# Shaping a minibinder against an ACB domain-containing protein

The target is a eukaryotic ACB domain-containing protein, and the starting design is a 90-residue minibinder.

Target sequence: MSLAENFEAAAAEVKTFTTKPTNEDLLALYGLYKQAKEGDNTTGKPWAVQVEASAKWNAWDSNKGITKEAAMEKYIALVADLKKKYM

Starting design: SLEEMVSDYFEYVREALKEFIKEEGKKFKDEEDFVEFLFEVAKENEIAQLEVQYFPGSYDEEKVEEFFAENREEFKELLAKKFRKLIKEQ

Every structure and outcome here is computed rather than measured.

The binder's first two helices meet the target's stretch from Trp47 to Glu52. Binder Leu17, Phe20, Phe37 and Val41 gather around target Val49, while binder Tyr12 hydrogen-bonds to target Glu52 and binder Asn45 to the backbone of target Val51 and Glu52. Farther along, binder Val52, Phe55 and Pro56 rest on a helical surface that includes target Val14, Leu26, Tyr30 and Tyr33. All substitutions are made in the binder.

## Trial 1

What do E24K in helix 1, E44R and E51P in helix 2, and G57K in the following loop do together?

Result: The variant ranks far lower than the starting design, with no reliable pose. In the starting design, binder Glu24 lies against target Trp47, Glu44 hydrogen-bonds to target Gln50, Glu51 pairs with target Lys56, and Gly57 grazes target Lys15. Proline forfeits the salt bridge and may distort the helix, but no single substitution can be blamed.

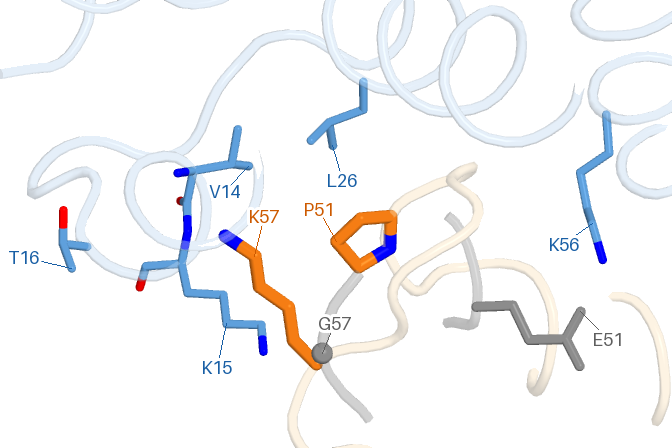
E51P and G57K laid onto the earlier pose near target Val14, Lys15 and Lys56, with old side chains gray, new ones orange and target residues blue. Here and below, any dashes link polar atoms that lie close in one sampled model; the discussion ignores those that don't recur across predictions.

## Trial 2

How does N45D, in helix 2, fare?

Result: The modelled interface improves, and this becomes the running best. Binder Asp45 keeps asparagine's hydrogen bonds to the backbone of target Val51 and Glu52 and adds one to Ala53, which binder Ala48 now also touches. A carboxylate suits the exposed backbone NH groups at the start of a helix, a likely reason for the gain.

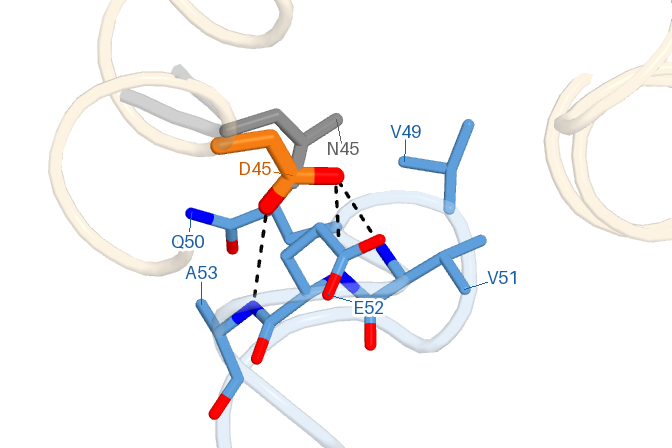
N45D beside target Val49 through Ala53.

## Trial 3

What happens when V41A shortens a side chain in helix 2?

Result: The variant scores above the running best and replaces it. Binder Val41 presses against target Gln50, whereas alanine only brushes it. Binder Ala48 gains contact with target Lys56, and binder Glu51 with target Tyr30, so the smaller residue may let the helix settle closer.

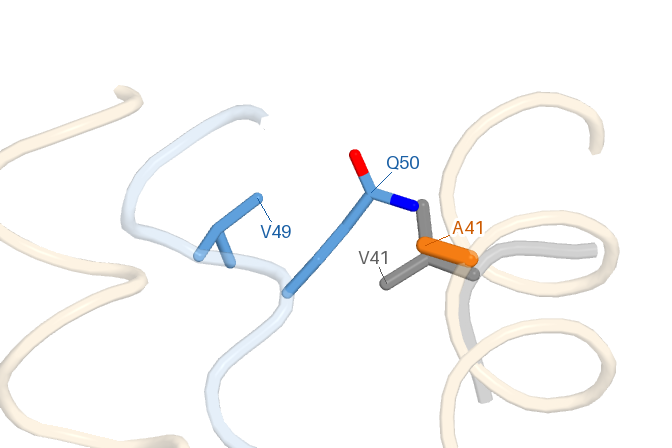
V41A beside target Val49 and Gln50.

## Trial 4

What comes of combining S7D and A16P in helix 1, E46V in helix 2 and F55N in the loop?

Result: The set is computed to be favorable, and all four are carried forward. Binder Pro16 sits against target Val49, which alanine only grazes, and Asn55 retains phenylalanine's contacts with target Tyr30 and Tyr33. Positions 7 and 46 make no lasting target contact before or after, and binder Glu51 loses its packing on target Tyr30 and Lys56 but keeps the salt bridge. The credit cannot be divided.

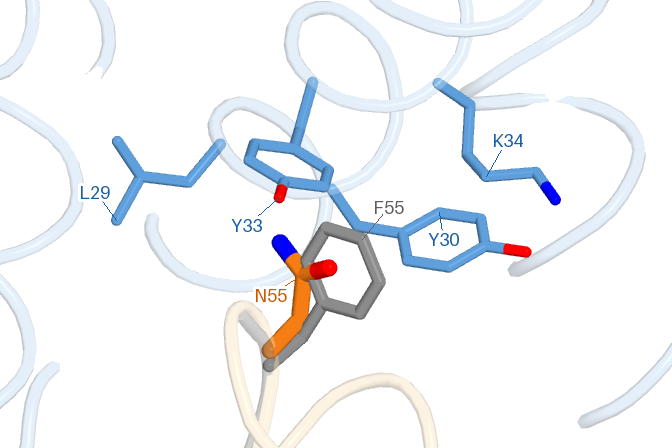
F55N beside target Leu29, Tyr30, Tyr33 and Lys34.

## Trial 5

How does the design respond to V13A in helix 1?

Result: The modelled interface deteriorates sharply. Either side chain only skims target Val49 and Val51, yet binder Asn55 loses target Tyr30, and binder Pro56 loses target Ala11 and Val14. The local contacts do not explain this; valine may support the binder's own packing.

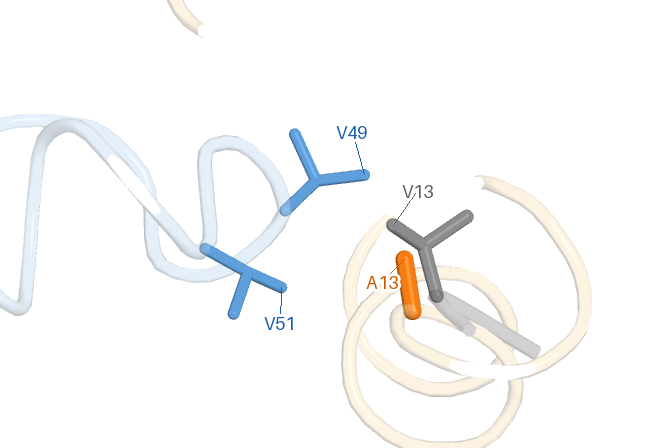
V13A beside target Val49 and Val51.

## Trial 6

What does Y12K, in helix 1, do?

Result: It ranks lower than the running best. Binder Tyr12 covers target Val51 and Glu52 and hydrogen-bonds to the latter; lysine forms a salt bridge with Glu52 but gives up Val51. Binder Tyr9 and Pro16 gain contacts, while binder Asn55 loses target Tyr33. The charge pair apparently cannot replace the ring's broad surface.

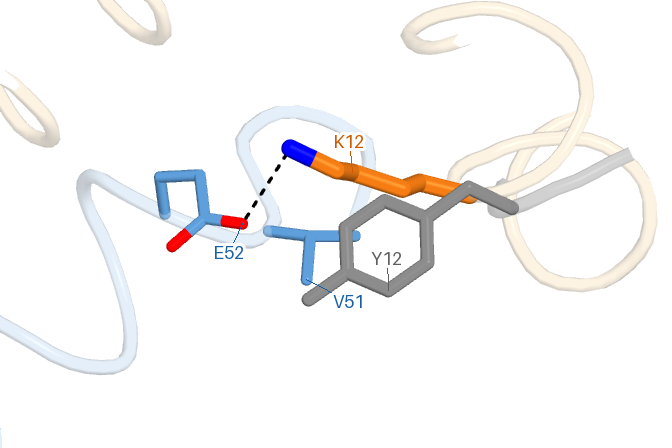
Y12K beside target Val51 and Glu52.

## Trial 7

What follows from Y9L, V13L and F20D in helix 1, with N55W in the loop?

Result: The combination scores far below the running best, and its placement is uncertain. Binder Tyr9 and Val13 lightly touch target Val49 in the running best, Phe20 lies on target Trp47 and Val49, and Asn55 on target Tyr30 and Tyr33. Aspartate would put charge into a nonpolar contact and tryptophan might crowd the loop, though neither is tested alone.

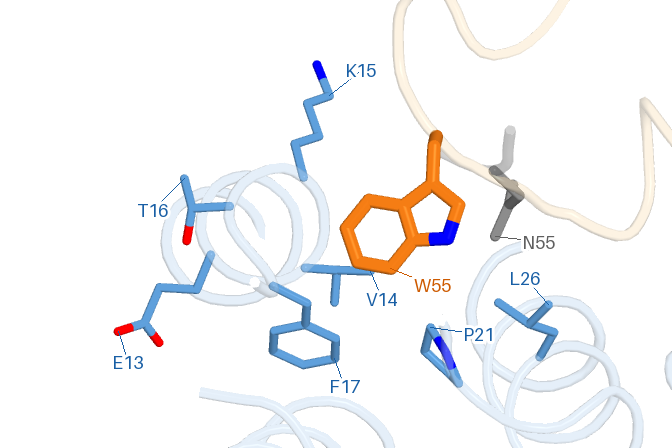
N55W laid onto the earlier pose near target Val14, Lys15, Phe17 and Leu26.

## Trial 8

How do Y12N and E24Y in helix 1 fare alongside A41T and A48Y in helix 2?

Result: Together they are computed to be strongly unfavorable, leaving no dependable pose. The set removes binder Tyr12's ring from target Val51, replaces binder Glu24 beside target Trp47, and enlarges two alanines. Binder Ala48 fits against target Glu52, Ala53 and Lys56, where tyrosine may lack room, but the effects cannot be separated.

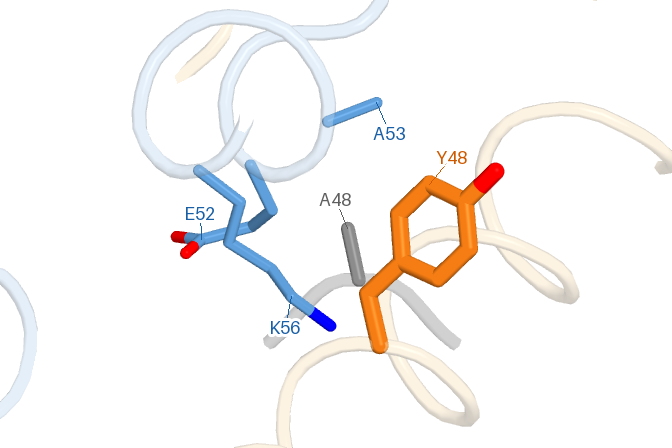
A48Y beside target Glu52, Ala53 and Lys56.

## Trial 9

What does Y9L, in helix 1, do by itself?

Result: The variant scores below the running best. Binder Tyr9 just reaches target Val49, while leucine makes no steady target contact. Binder Asn55 also loses target Tyr30 and Tyr33, and binder Pro56 loses target Ala11, suggesting that tyrosine helps position the binder.

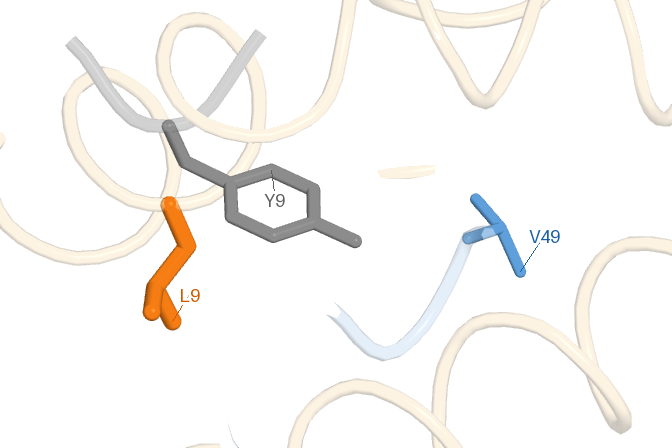
Y9L near target Val49.

## Trial 10

What about Y9F, which keeps the ring and removes the hydroxyl?

Result: It ranks far lower than the running best. Binder Phe9 also lacks tyrosine's light contact with target Val49, and binder Pro56 loses target Val14 and Lys15. Both replacements lack the hydroxyl, which may therefore matter, but the contacts do not show why phenylalanine costs more than leucine.

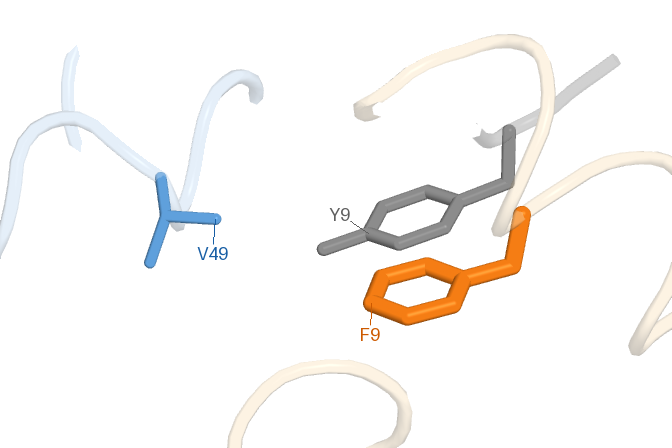
Y9F near target Val49.

## Trial 11

What happens when D45E lengthens the acidic side chain in helix 2?

Result: The modelled interface deteriorates greatly. Binder Glu45 keeps the backbone hydrogen bonds to target Val51, Glu52 and Ala53. However, binder Tyr12 no longer packs against target Glu52, and binder Val52 and Asn55 lose target Tyr30. The extra carbon probably preserves the bonds at the cost of shifting the binder.

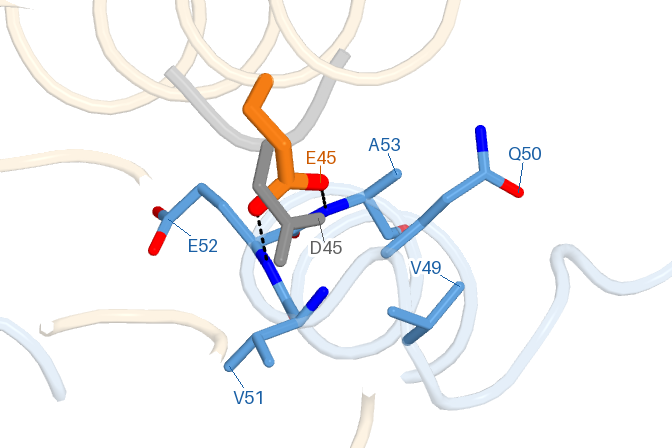
D45E beside target Val49 through Ala53.

## Trial 12

How does D45S, a smaller and neutral choice there, compare?

Result: It scores far below the running best, with no trustworthy pose. Serine probably cannot span the backbone of target Val51 to Ala53 as binder Asp45 does. Since neutral asparagine supports a pose and charged glutamate fares poorly, reach and shape seem to matter alongside charge.

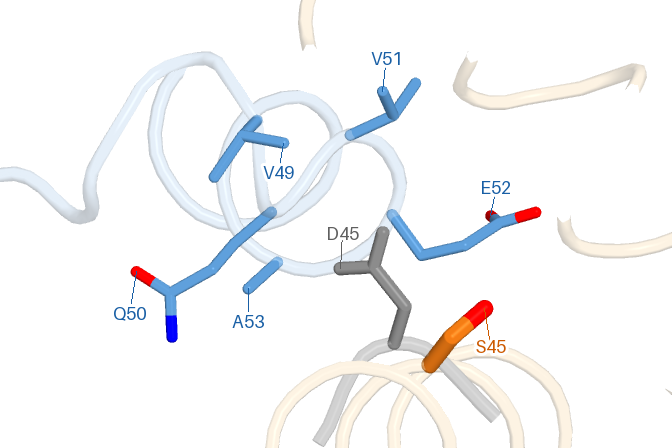
D45S beside target Val49 through Ala53.

## Trial 13

What is the effect of F37M in helix 2?

Result: The substitution is computed to be highly unfavorable. Binder Phe37 rests on both target Trp47 and Val49, while methionine merely grazes Val49. Binder Pro56 also loses target Ala11, Val14 and Lys15. A flexible chain seems a poor substitute for the flat ring.

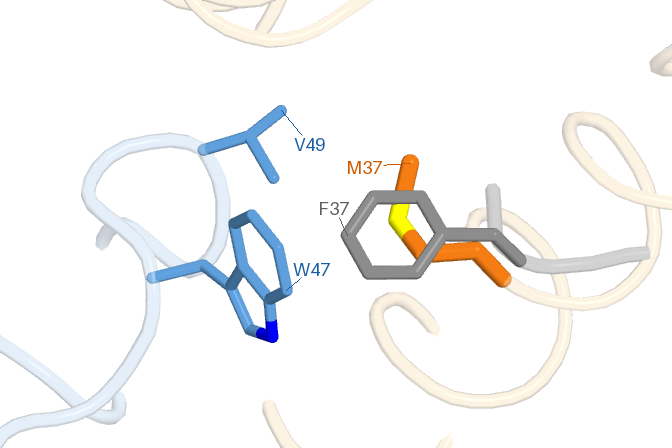
F37M beside target Trp47 and Val49.

## Trial 14

What do Y12T and F20G in helix 1 do with F37L and E51D in helix 2?

Result: The variant ranks much lower than the running best. Binder Thr12 only brushes target Val51, Gly20 has no steady contact, and Leu37 scarcely reaches target Trp47, although Asp51 keeps the salt bridge to target Lys56. Binder Val13, Phe34 and Leu38 gain contacts, while Glu24, Asn55 and Pro56 lose some. Removing three rings is a plausible cause, with individual shares unknown.

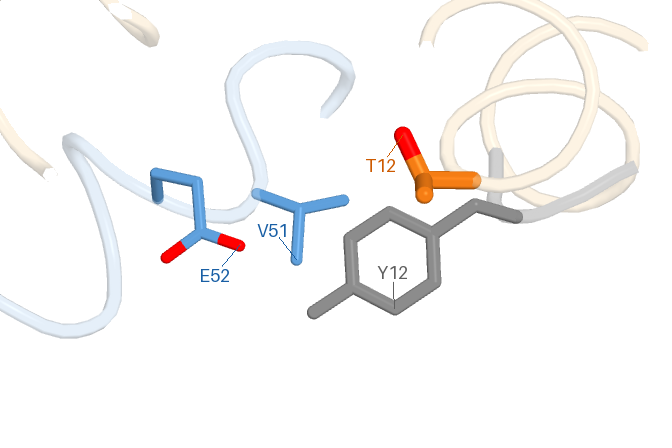
Y12T beside target Val51 and Glu52.

## Trial 15

How does F37L fare alone?

Result: The modelled interface deteriorates severely. Binder Leu37 keeps phenylalanine's contact with target Trp47 but loses Val49. Binder Phe34 and Ala41 now meet Trp47 as binder Glu24 leaves it, and binder Asn55 loses target Tyr30 and Tyr33. As with methionine, hydrophobicity without the ring appears insufficient.

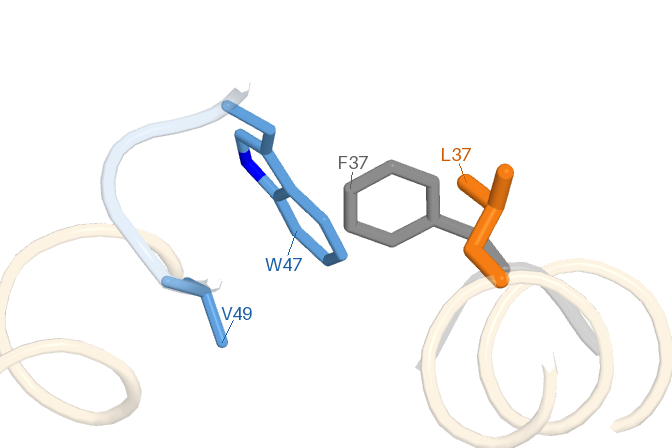
F37L beside target Trp47 and Val49.

## Trial 16

What does A41P do in helix 2?

Result: It scores far below the running best and yields no convincing pose. Binder Ala41 hardly touches target Gln50, so little direct contact is at stake. More likely, proline disrupts the helix one turn before binder Asp45.

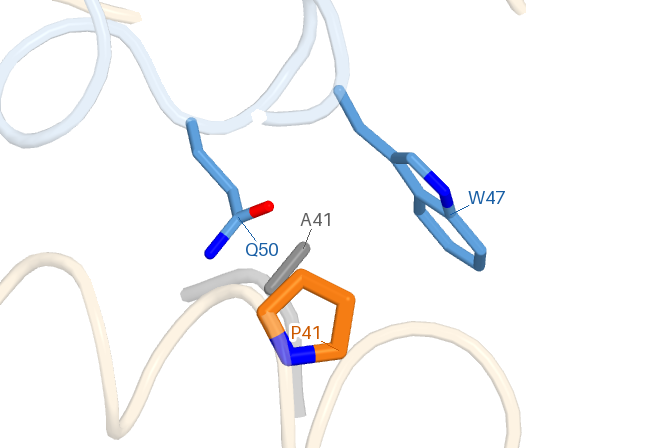
A41P near target Trp47 and Gln50.

## What the predictions favor

The overall best is the design from trial 4, carrying S7D, A16P, V41A, N45D, E46V and F55N. It ranks far higher than the start, and its interface is predicted with confidence.

Final design: SLEEMVDDYFEYVREPLKEFIKEEGKKFKDEEDFVEFLFEAAKEDVIAQLEVQYNPGSYDEEKVEEFFAENREEFKELLAKKFRKLIKEQ

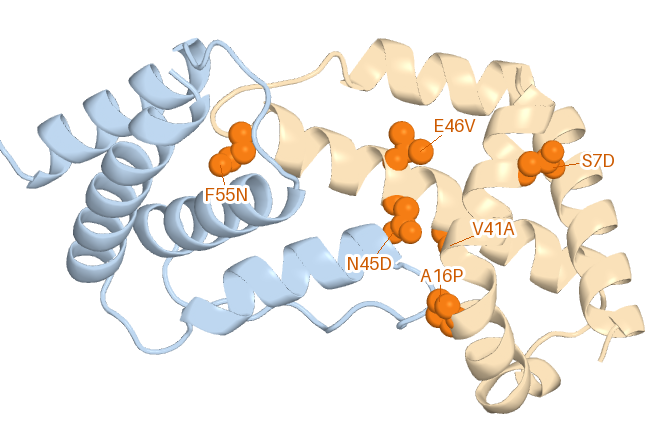
The final complex, with the target pale blue, the binder pale orange and side chains that differ from the start as orange spheres.

The predictions favor aspartate at binder position 45, hydrogen-bonding to the backbone of target Val51 to Ala53, and alanine at 41, a turn earlier. They favor aromatic rings on the nearby nonpolar surface: binder Phe37 across target Trp47 and Val49, and binder Tyr12 over target Val51 and Glu52. Binder Tyr9 and Val13 are worth keeping despite their faint contacts.

Other contacts are present but not tested singly. Binder Pro16, Leu17 and Phe20 surround target Val49, binder Ala48 fits against target Ala53, and binder Glu51 pairs with target Lys56. Binder Val52, Asn55 and Pro56 cover the surface around target Tyr30 and Tyr33, where contacts often slip after substitutions elsewhere.

The models argue against glutamate or serine at binder position 45, proline at 41, methionine or leucine at 37, and trading the ring at 12 for a lysine salt bridge.